Editing a Small Helical Binder for a Bacterial Acyl-CoA Thioesterase

The target is an acyl-CoA thioesterase from bacteria; the sequence used may be one domain of it.

Target sequence: MNENTQFEYEVLIREFHLDSFGHVNNAAYVQLYEEARWDFITKNGFGLDYVQKHQIGPVILDLQVRFKRELKNRETIKILSRTLEIVSPKIMVLEQSMIKADGKVASEATFTVGFFDMKERKLISANEDWLKACGVKLK

Starting binder: GGSSAEENAEARASVEAILAHQRRKYRRVKANAGYYSPEEFAELEDHFELRIRLLEELLEELQ

The predicted pose of the binder on its target:
């Protein structure tokens, strides 16, 4: 059973998310997932100010996105986020999904997130602040 | 937490899979180099080369 915190981020699909055919642009999915991640880590004390001050923070090493159902202009959705797995002290996998108002899943994604030292340009072990910001439960 | 030999083997297998995925993506980008401007391609090279190096270094630590 995954006991890590699940975060929710509500977002309204707007015209600028759409491509010329009226579909949500594939890049917009990735951007919206990123918005959701920055929302909860910022609220949990690991925002841009922390990253700039300490010169450490997340780096995305890999991602996979599935597009399951269309998102419509002016539709409000929830983006769910939860740490799925701690691969090592330096790498975690975050799972995210986009949930439509009727409860159906529009998209699923996983992000492989490394903890990065910007001065040394190396992966480092996640500190307690990062783990707490991501809702990781200590066992 | 510290790692056991079993935990390192599991982590190594996961990192190997991630690294292989990044290498496949990079090969596709290189095969389609003409599709990008020189500046776009250089950014993609920087992106993949950094991430592949970080994953390779981590893999070495887990052996």
């Amino acid at each position: 059973m995954n006991e890590n915190t699940q975060f929710e981020y509500e977002v309204l699909i707007r015209e600028f998310h759409l491509d010329s055919f009226g579909h949500v642009n594939n890049a917009a999915y990735v951007q919206l997932y990123e918005e959701a991640r920055w929302d909860f880590i910022t609220k949990n004390g690991f925002g841009l100010d922390y990253v700039q001050k300490h010169q450490i923070g997340p780096v995305i090493l890999d991602l996979q996105v599935r597009f399951k159902r269309e998102l419509k202009n002016r539709e409000t959705i929830k983006i769910l986020s939860r740490t799925l797995e701690i691969v090592s002290p330096k790498i975690m996998v975050l799972e995210q999904s986009m949930i439509k108002a009727d409860g159906k899943v529009a998209s699923e994604a996983t992000f492989t997130v490394g903890f990065f030292d910007m001065k040394e340009r190396k992966l480092i072990s996640a500190n307690e602040d990062w783990l707490k910001a991501c809702g990781v439960k200590l066992k | 937490g510290g790692s056991s030999a079993e935990e390192n083997a599991e982590a190594r297998a996961s990192v190997e899979a991630i690294l292989a995925h990044q290498r496949r993506k990079y090969r596709r980008v290189k095969a389609n180099a003409g599709y990008y401007s020189p500046e776009e391609f250089a950014e993609l090279e920087d992106h993949f080369e950094l991430r592949i190096r970080l994953l390779e270094e981590l893999l070495e630590e887990l052996q």

The structures and binding effects described here all come from computation; none has been measured.

The first round makes three edits to the starting binder: methionine in place of Ser14, phenylalanine in place of Ile18 and phenylalanine in place of Leu54. Ser14, on the binder's first helix, only grazes the target's Glu85 and Val87. Ile18, on the same helix, rests against target Asp62 and Thr112. Leu54, on the second helix, sits against target Phe116, Lys122 and Leu123. The trio is strongly disfavored by the calculation, and the starting binder stays the current lead. The model no longer settles on a trustworthy placement, so there are no new contacts to read. All three new side chains are bulkier, and crowding is a plausible cause, but the round can't say which edit is responsible.

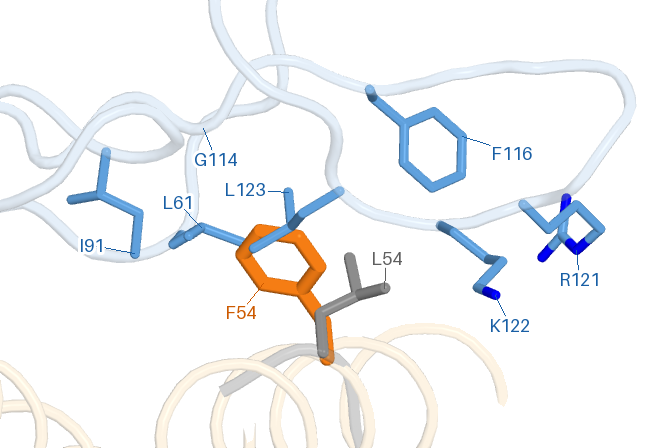
Phenylalanine in place of Leu54, laid onto the earlier design's pose, near target Leu61, Phe116, Lys122 and Leu123; the old side chain is gray, the new one orange and the target's residues blue. These views use one predicted model apiece and draw its polar contacts as dashes; a bond that most other predictions lack is treated as absent in the text.

Next comes a single edit on the first helix: arginine in place of His21. The histidine hydrogen-bonds to target Asp62 and also lies against target Gln64. This edit is favored by the calculation, and arginine is carried forward in the new current lead. Arg21 stays against both residues and now forms a salt bridge with Asp62. A full positive charge facing an acid probably accounts for much of the gain. Elsewhere, the binder's Leu54 picks up target Leu61, while Ile18 loses its contact with Thr112.

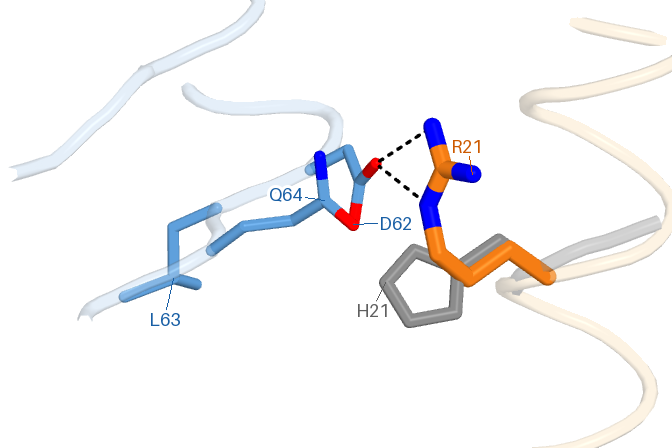
Arginine in place of His21, near target Asp62, Leu63 and Gln64.

Three edits follow: leucine in place of Ser3, histidine in place of Glu10 and arginine in place of Lys25. Ser3, in the loop before the first helix, and Glu10, early in that helix, have no steady contact with the target. Lys25, further along, forms a salt bridge with target Asp62 and a hydrogen bond to the backbone of target Leu63. Together the edits are superior by the score, and all three join the current lead. Leu3 now touches target Pro89, His10 hydrogen-bonds to target Glu85, and Arg25 keeps both of the lysine's interactions. Replacing an acid with histidine near the acidic Glu85 may help, but the edits are not tested apart.

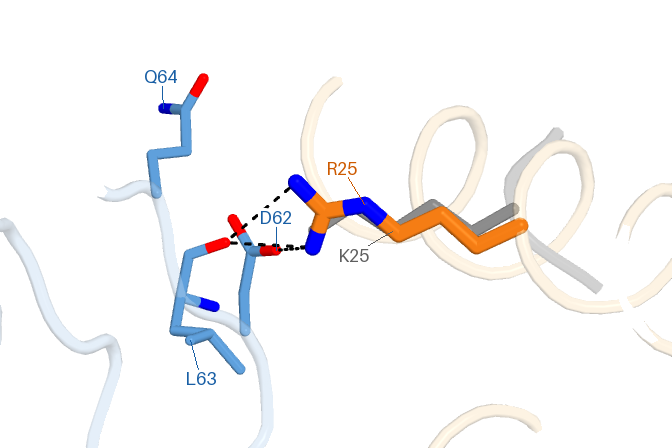
Arginine in place of Lys25, near target Asp62, Leu63 and Gln64.

The next round returns to the second helix with one edit, isoleucine in place of Leu54. The leucine now touches four target residues: Leu61, Phe116, Lys122 and Leu123. The swap looks mild, since both side chains are greasy and equal in size. Even so, it is predicted to be very harmful, and leucine stays. Isoleucine keeps the contacts with Leu61, Phe116 and Leu123 and loses only the one with Lys122. Its different branching may fill the same space less well, though the contacts alone don't explain so large a drop.

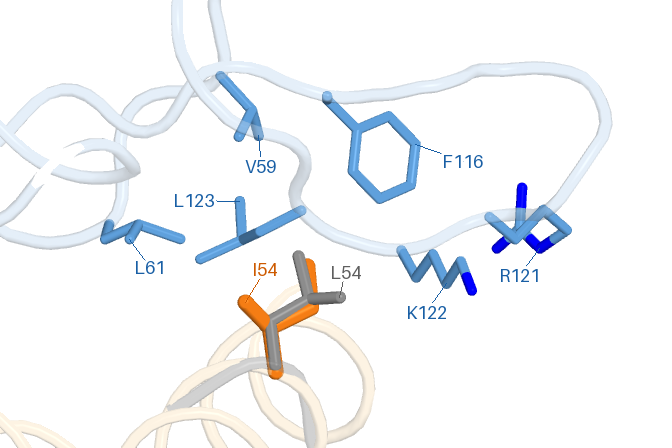
Isoleucine in place of Leu54, near target Leu61, Phe116, Lys122 and Leu123.

Now three positions change at once: leucine in place of Arg21, glutamine in place of Leu54 and histidine in place of Leu58. Arg21 holds its salt bridge with target Asp62, Leu54 covers its four target residues, and Leu58, one turn further along the second helix, rests against target Lys90, Ile91 and Leu123. The set is inferior by the score, by a wide margin, and none of it is kept. The model has no reliable placement for this variant. The edits take a charge away from an acid and put polar groups among greasy residues, and either could hurt; the round doesn't separate them.

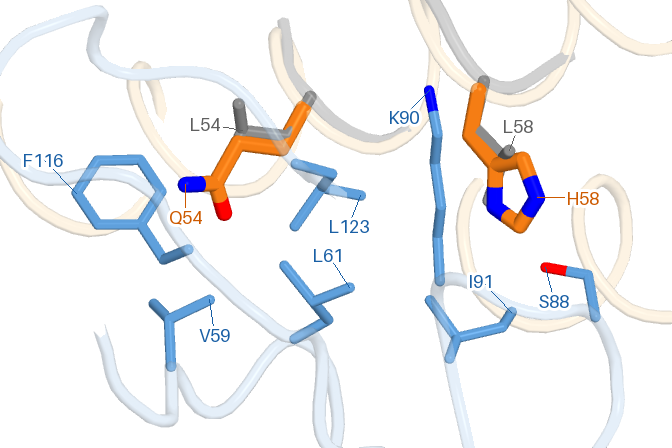
Glutamine in place of Leu54 and histidine in place of Leu58, laid onto the earlier design's pose, near target Leu61, Lys90, Ile91, Phe116 and Leu123.

The following round has glutamine in place of Ala11, lysine in place of Arg21 and aspartate in place of Leu58. Ala11 is a small contact on the first helix, against target Val87. Arg21 and Leu58 have the roles just described. This combination is expected to hurt badly, and the current lead is unchanged. Once more the predicted complex is too uncertain to yield contacts. Lysine keeps the positive charge at position 21, so loss of charge there can't be the reason. Placing a short, charged aspartate where leucine met greasy residues is one candidate, but not a proven one.

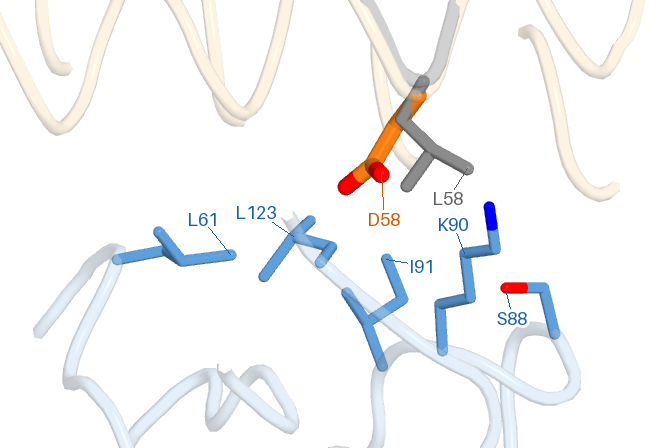
Aspartate in place of Leu58, laid onto the earlier design's pose, near target Ser88, Lys90, Ile91 and Leu123.

Four edits come next, all on the first helix: valine in place of Ser14, valine in place of Ile18, aspartate in place of Arg28 and lysine in place of Tyr35. Ser14 barely reaches target Val87, Ile18 rests against target Asp62 and Thr112, and Arg28 and Tyr35 have no steady contact. The group is predicted to be helpful, and all four edits are carried forward. Val14 now sits firmly against Val87, a greasy pairing that serine could not offer, and this may be part of the gain. Val18 keeps both of isoleucine's contacts with less bulk. Arg21 adds a hydrogen bond to target Gln64, while Leu3 loses its touch on Pro89. Asp28 and Lys35 still meet nothing on the target, so their share is unclear.

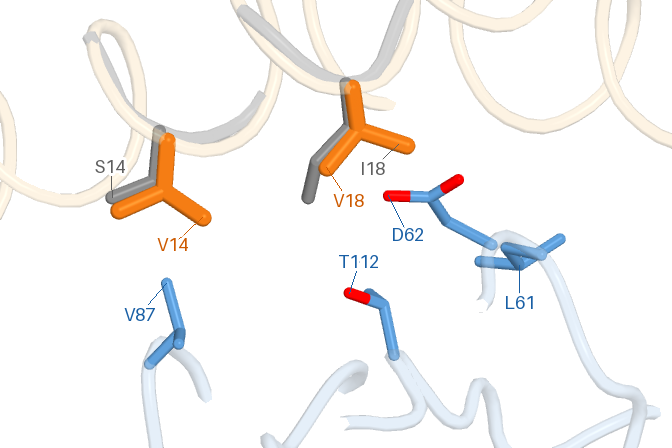
Valine in place of Ile18 and valine in place of Ser14, near target Leu61, Asp62, Val87 and Thr112.

A single edit on the second helix follows, leucine in place of Arg51. In the current lead this arginine lies against target Leu61. Leucine might seem the more natural partner for another leucine, yet the edit is disfavored by the calculation, and arginine stays. Leu51 does keep the contact with Leu61. The visible losses are on the other helix, where Arg21 gives up its hydrogen bond to Gln64 and its packing against Gln64 and Asp62. Why a change at position 51 should disturb position 21 is not clear from the contacts.

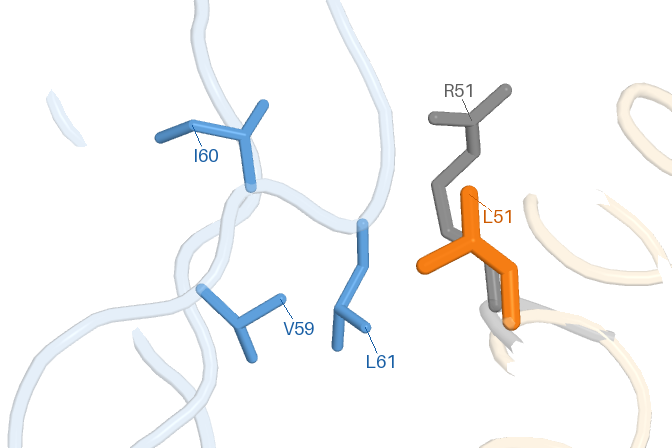
Leucine in place of Arg51, near target Val59, Ile60 and Leu61.

The next three edits are proline in place of Ala5, arginine in place of Glu45 and glutamine in place of His47. Position 5 is near the start of the first helix, and the other two are on the second. None has a steady contact with the target. The calculation sees no real difference, and the current lead is kept as it was. The new residues touch nothing on the target either, which fits the flat result.

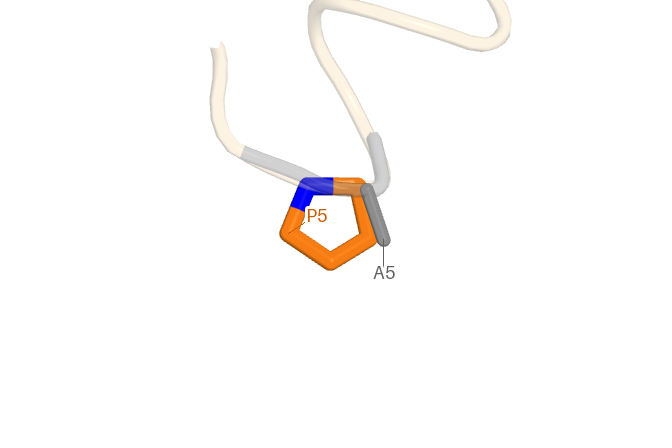
Proline in place of Ala5, with no target residue close enough to be drawn.

Glutamine in place of His47 is then tried by itself. The histidine has no steady contact with the target. Alone, the edit is predicted to be harmless, neither gaining nor losing, and histidine stays. Gln47 makes no contact of its own, so this position seems to have little direct say in binding.

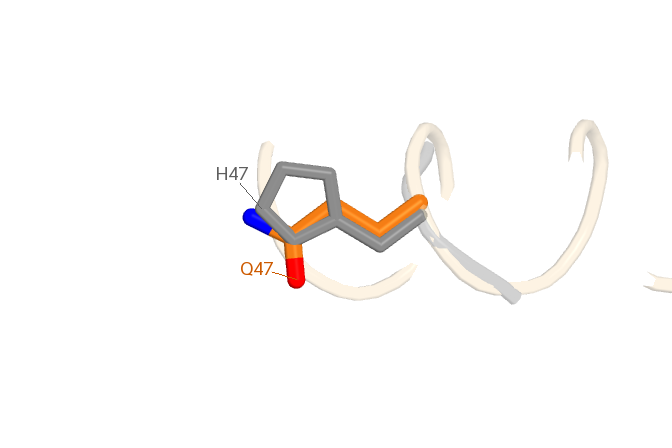
Glutamine in place of His47, with no target residue close enough to be drawn.

Another single edit puts alanine in place of Glu60, near the end of the second helix. The glutamate has no steady partner on the target, unlike its neighbor Glu61, which forms a salt bridge with target Lys90. By the score the two versions are level, and the glutamate is retained. Removing its charge changes none of the listed contacts, which suggests that it faces away from the interface.

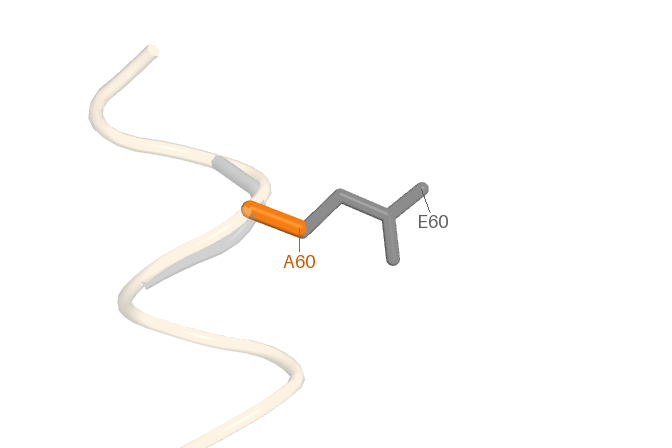
Alanine in place of Glu60, with no target residue close enough to be drawn.

Attention returns to an interface position with glutamate in place of Leu58. The leucine rests against target Lys90, Ile91 and Leu123, so the edit puts a charge where a greasy side chain was. It is nonetheless expected neither to help nor to hurt, and leucine remains. Glu58 loses Leu123 but stays against Lys90 and Ile91 and gains a hydrogen bond to target Ser88. An acid beside the positive Lys90 may make up for the lost greasy contact. Leu3 also regains its touch on Pro89.

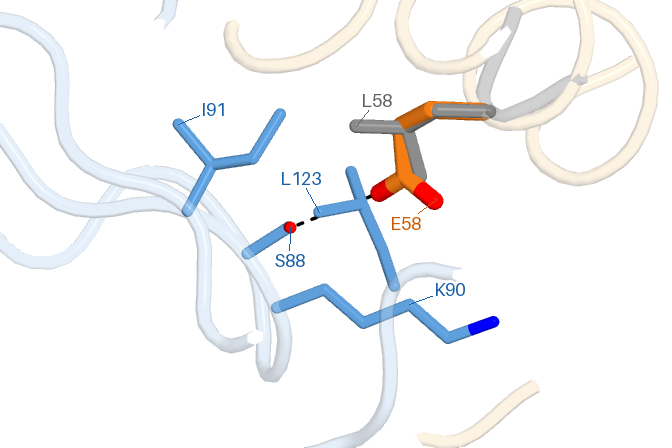
Glutamate in place of Leu58, near target Ser88, Lys90, Ile91 and Leu123.

Four edits now arrive together: serine in place of Ala11, asparagine in place of Arg21, asparagine in place of Arg53 and aspartate in place of Glu61. Ala11 sits against target Val87. Arg21 has its salt bridge with Asp62 and its hydrogen bond to Gln64. Arg53, on the second helix, hydrogen-bonds to the backbone of target Arg121, despite the like charges close by. Glu61 pairs with Lys90. The set is strongly disfavored by the calculation, and none of it is adopted. Ser11 keeps Val87 and adds a hydrogen bond to its backbone, and Asp61 keeps the salt bridge. Asn21, however, retains only a hydrogen bond to Asp62, and Asn53 has no steady contact. The loss of positive charge opposite Asp62 is a likely contributor, though the edits can't be ranked.

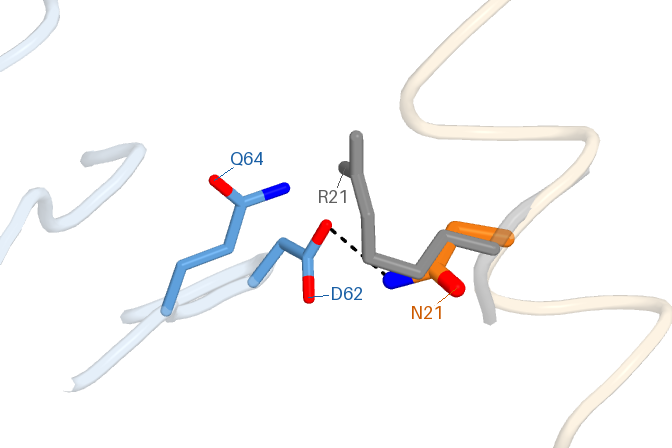
Asparagine in place of Arg21, near target Asp62 and Gln64.

Proline in place of Ala5 now gets a round of its own. Ala5 has no steady contact with the target. The result is a tie by the score, and alanine stays. Pro5 touches nothing on the target, so the interface has no obvious reason to respond.

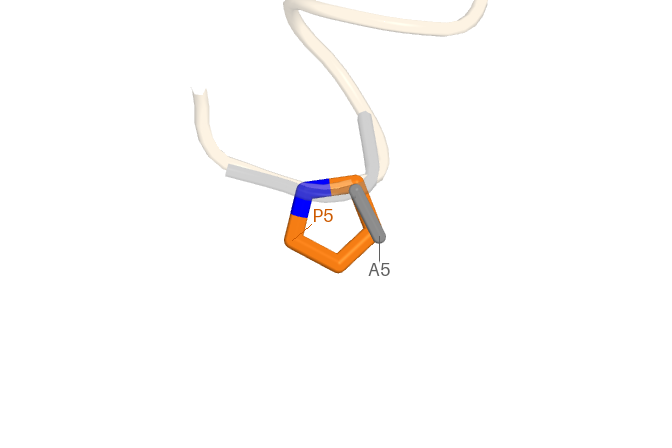
Proline in place of Ala5, with no target residue close enough to be drawn.

The next set is arginine in place of His10, histidine in place of Gln22 and leucine in place of Arg53. His10 hydrogen-bonds to target Glu85. Gln22, on the first helix, hydrogen-bonds to both target Asp62 and the backbone of target Leu61. Arg53 reaches the backbone of Arg121. Together these edits are predicted to be very harmful, and the current lead stands. Arg10 does form a salt bridge with Glu85, but His22 keeps only the bond to the Leu61 backbone, and Leu53 has no steady contact. Val18 and Arg21 also lose contacts. The lost polar interactions probably outweigh the new salt bridge, although no single edit can be blamed.

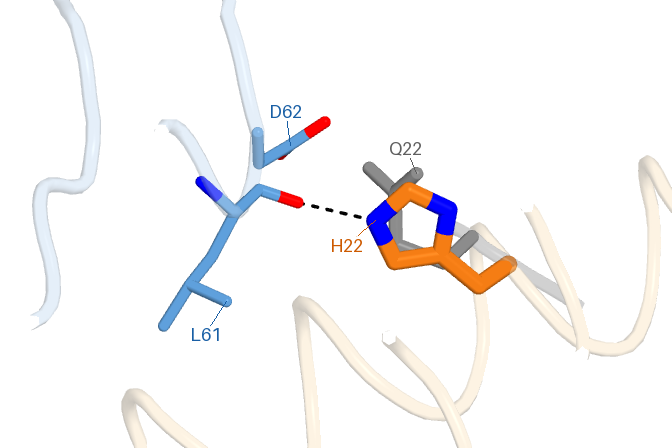
Histidine in place of Gln22, near target Leu61 and Asp62.

Methionine in place of Ala11 is tried alone. The alanine makes one small contact, with target Val87. The larger side chain is inferior by the score, and alanine stays. Met11 actually reaches further, touching both Val87 and target Ser88. Meanwhile Arg21 loses its hydrogen bond to Gln64, and the binder's Leu55 loses target Leu61. Perhaps the added bulk shifts the helices slightly, so that a local gain is paid for elsewhere.

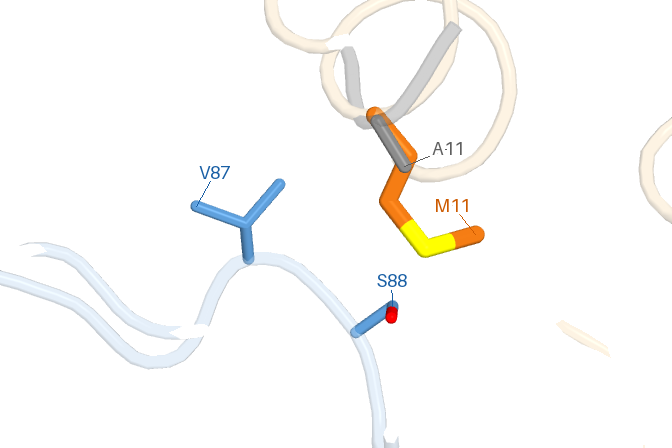
Methionine in place of Ala11, near target Val87 and Ser88.

Three edits fall on the second helix: lysine in place of Leu50, alanine in place of Arg53 and phenylalanine in place of Leu54. Leu50 sits against target Phe116, Arg53 holds the backbone of Arg121, and Leu54 covers Leu61, Phe116, Lys122 and Leu123. The group is expected to hurt a great deal, and all three old residues stay. Lys50 loses the greasy contact and ends up near Arg121, positive facing positive, which probably counts against it. Ala53 reaches nothing, and Phe54 keeps all its neighbors except Lys122. The three effects remain tangled.

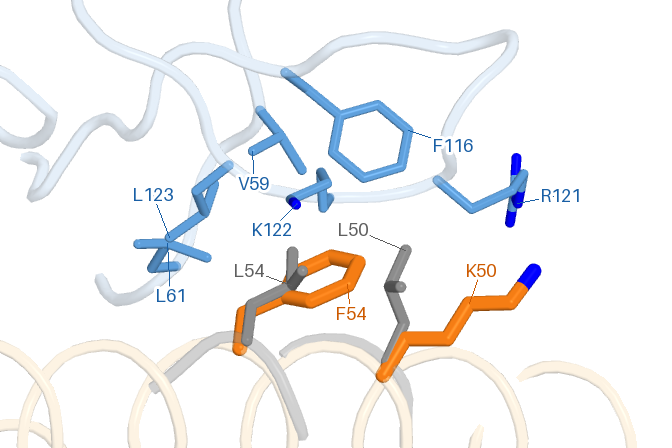
Phenylalanine in place of Leu54 and lysine in place of Leu50, near target Leu61, Phe116, Arg121, Lys122 and Leu123.

A further set changes both helices: methionine in place of Val18, tyrosine in place of Arg21, isoleucine in place of Leu55 and valine in place of Glu61. Val18 rests against Asp62 and Thr112, Arg21 engages Asp62 and Gln64, Leu55 touches Leu61, and Glu61 pairs with Lys90. The calculation comes out heavily against the combination, and the current lead is untouched. No dependable placement emerges. Two charged residues that faced opposite charges on the target are gone, a reasonable suspicion but not an isolated cause.

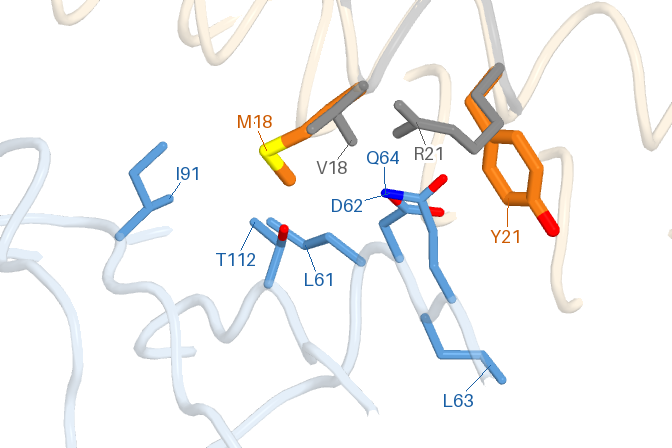
Tyrosine in place of Arg21 and methionine in place of Val18, laid onto the earlier design's pose, near target Asp62, Gln64 and Thr112.

Then come leucine in place of Arg21, tryptophan in place of Gln22 and tyrosine in place of Leu54. Arg21 and Gln22 both engage Asp62, and Gln22 also holds the Leu61 backbone. Leu54 covers its four target residues. This set is far inferior by the score, and nothing is kept. The model can't place the variant with confidence. Two polar partners of Asp62 have become greasy or aromatic, which may leave that acid poorly matched, but the change at position 54 could matter as much.

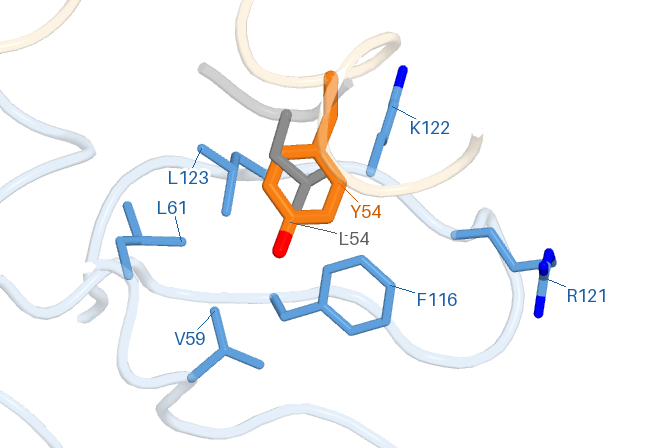
Tyrosine in place of Leu54, near target Leu61, Phe116, Lys122 and Leu123.

The best design overall is the one reached with the two valines at positions 14 and 18. Relative to the start it carries Leu3, His10, Val14, Val18, Arg21, Arg25, Asp28 and Lys35, and it is predicted to be far better than the starting binder.

Final binder: GGLSAEENAHARAVVEAVLARQRRRYRDVKANAGKYSPEEFAELEDHFELRIRLLEELLEELQ

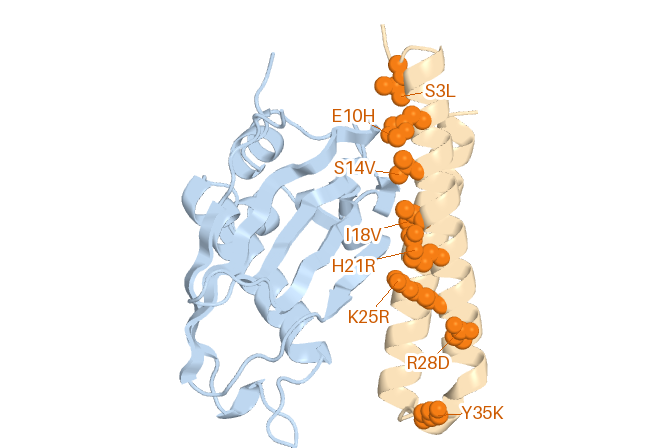
The whole final complex, with the target in pale blue, the binder in pale orange and the side chains that differ from the start shown as orange spheres.

Taken together, the predictions favor a binder that answers target Asp62 with positive charge and hydrogen bonds. Arginine at position 21 has the clearest support, since it improves on histidine when changed alone; leucine, lysine, asparagine and tyrosine there appear only in mixed sets that fare much worse. Arg25 and Gln22 serve the same acid, with less direct evidence.

Along the rest of the first helix, the predictions favor modest side chains: alanine at 11, where methionine alone does worse, and valine at 14 and 18, which arrive in a helpful group. Histidine at 10 suits Glu85, though its own effect is not isolated.

On the second helix, Leu54 is the position to protect, as even isoleucine is predicted to be costly. Leu50 and Leu55 add greasy contacts with Phe116 and Leu61, and Arg51 is favored over leucine. Arg53 and Glu61 offer polar links to the Arg121 backbone and to Lys90, but they are tested only in mixed sets. Position 58 accepts leucine or glutamate equally; aspartate and histidine there appear only in failing groups.

What to avoid, by these predictions, is giving up the positive charge facing Asp62, adding bulk at position 11 or reshaping Leu54. Positive charge near Arg121 also looks risky when it brings no hydrogen bond in return. Positions 5, 47 and 60 hardly affect the predicted result, so they are better places to adjust other properties than to seek stronger binding.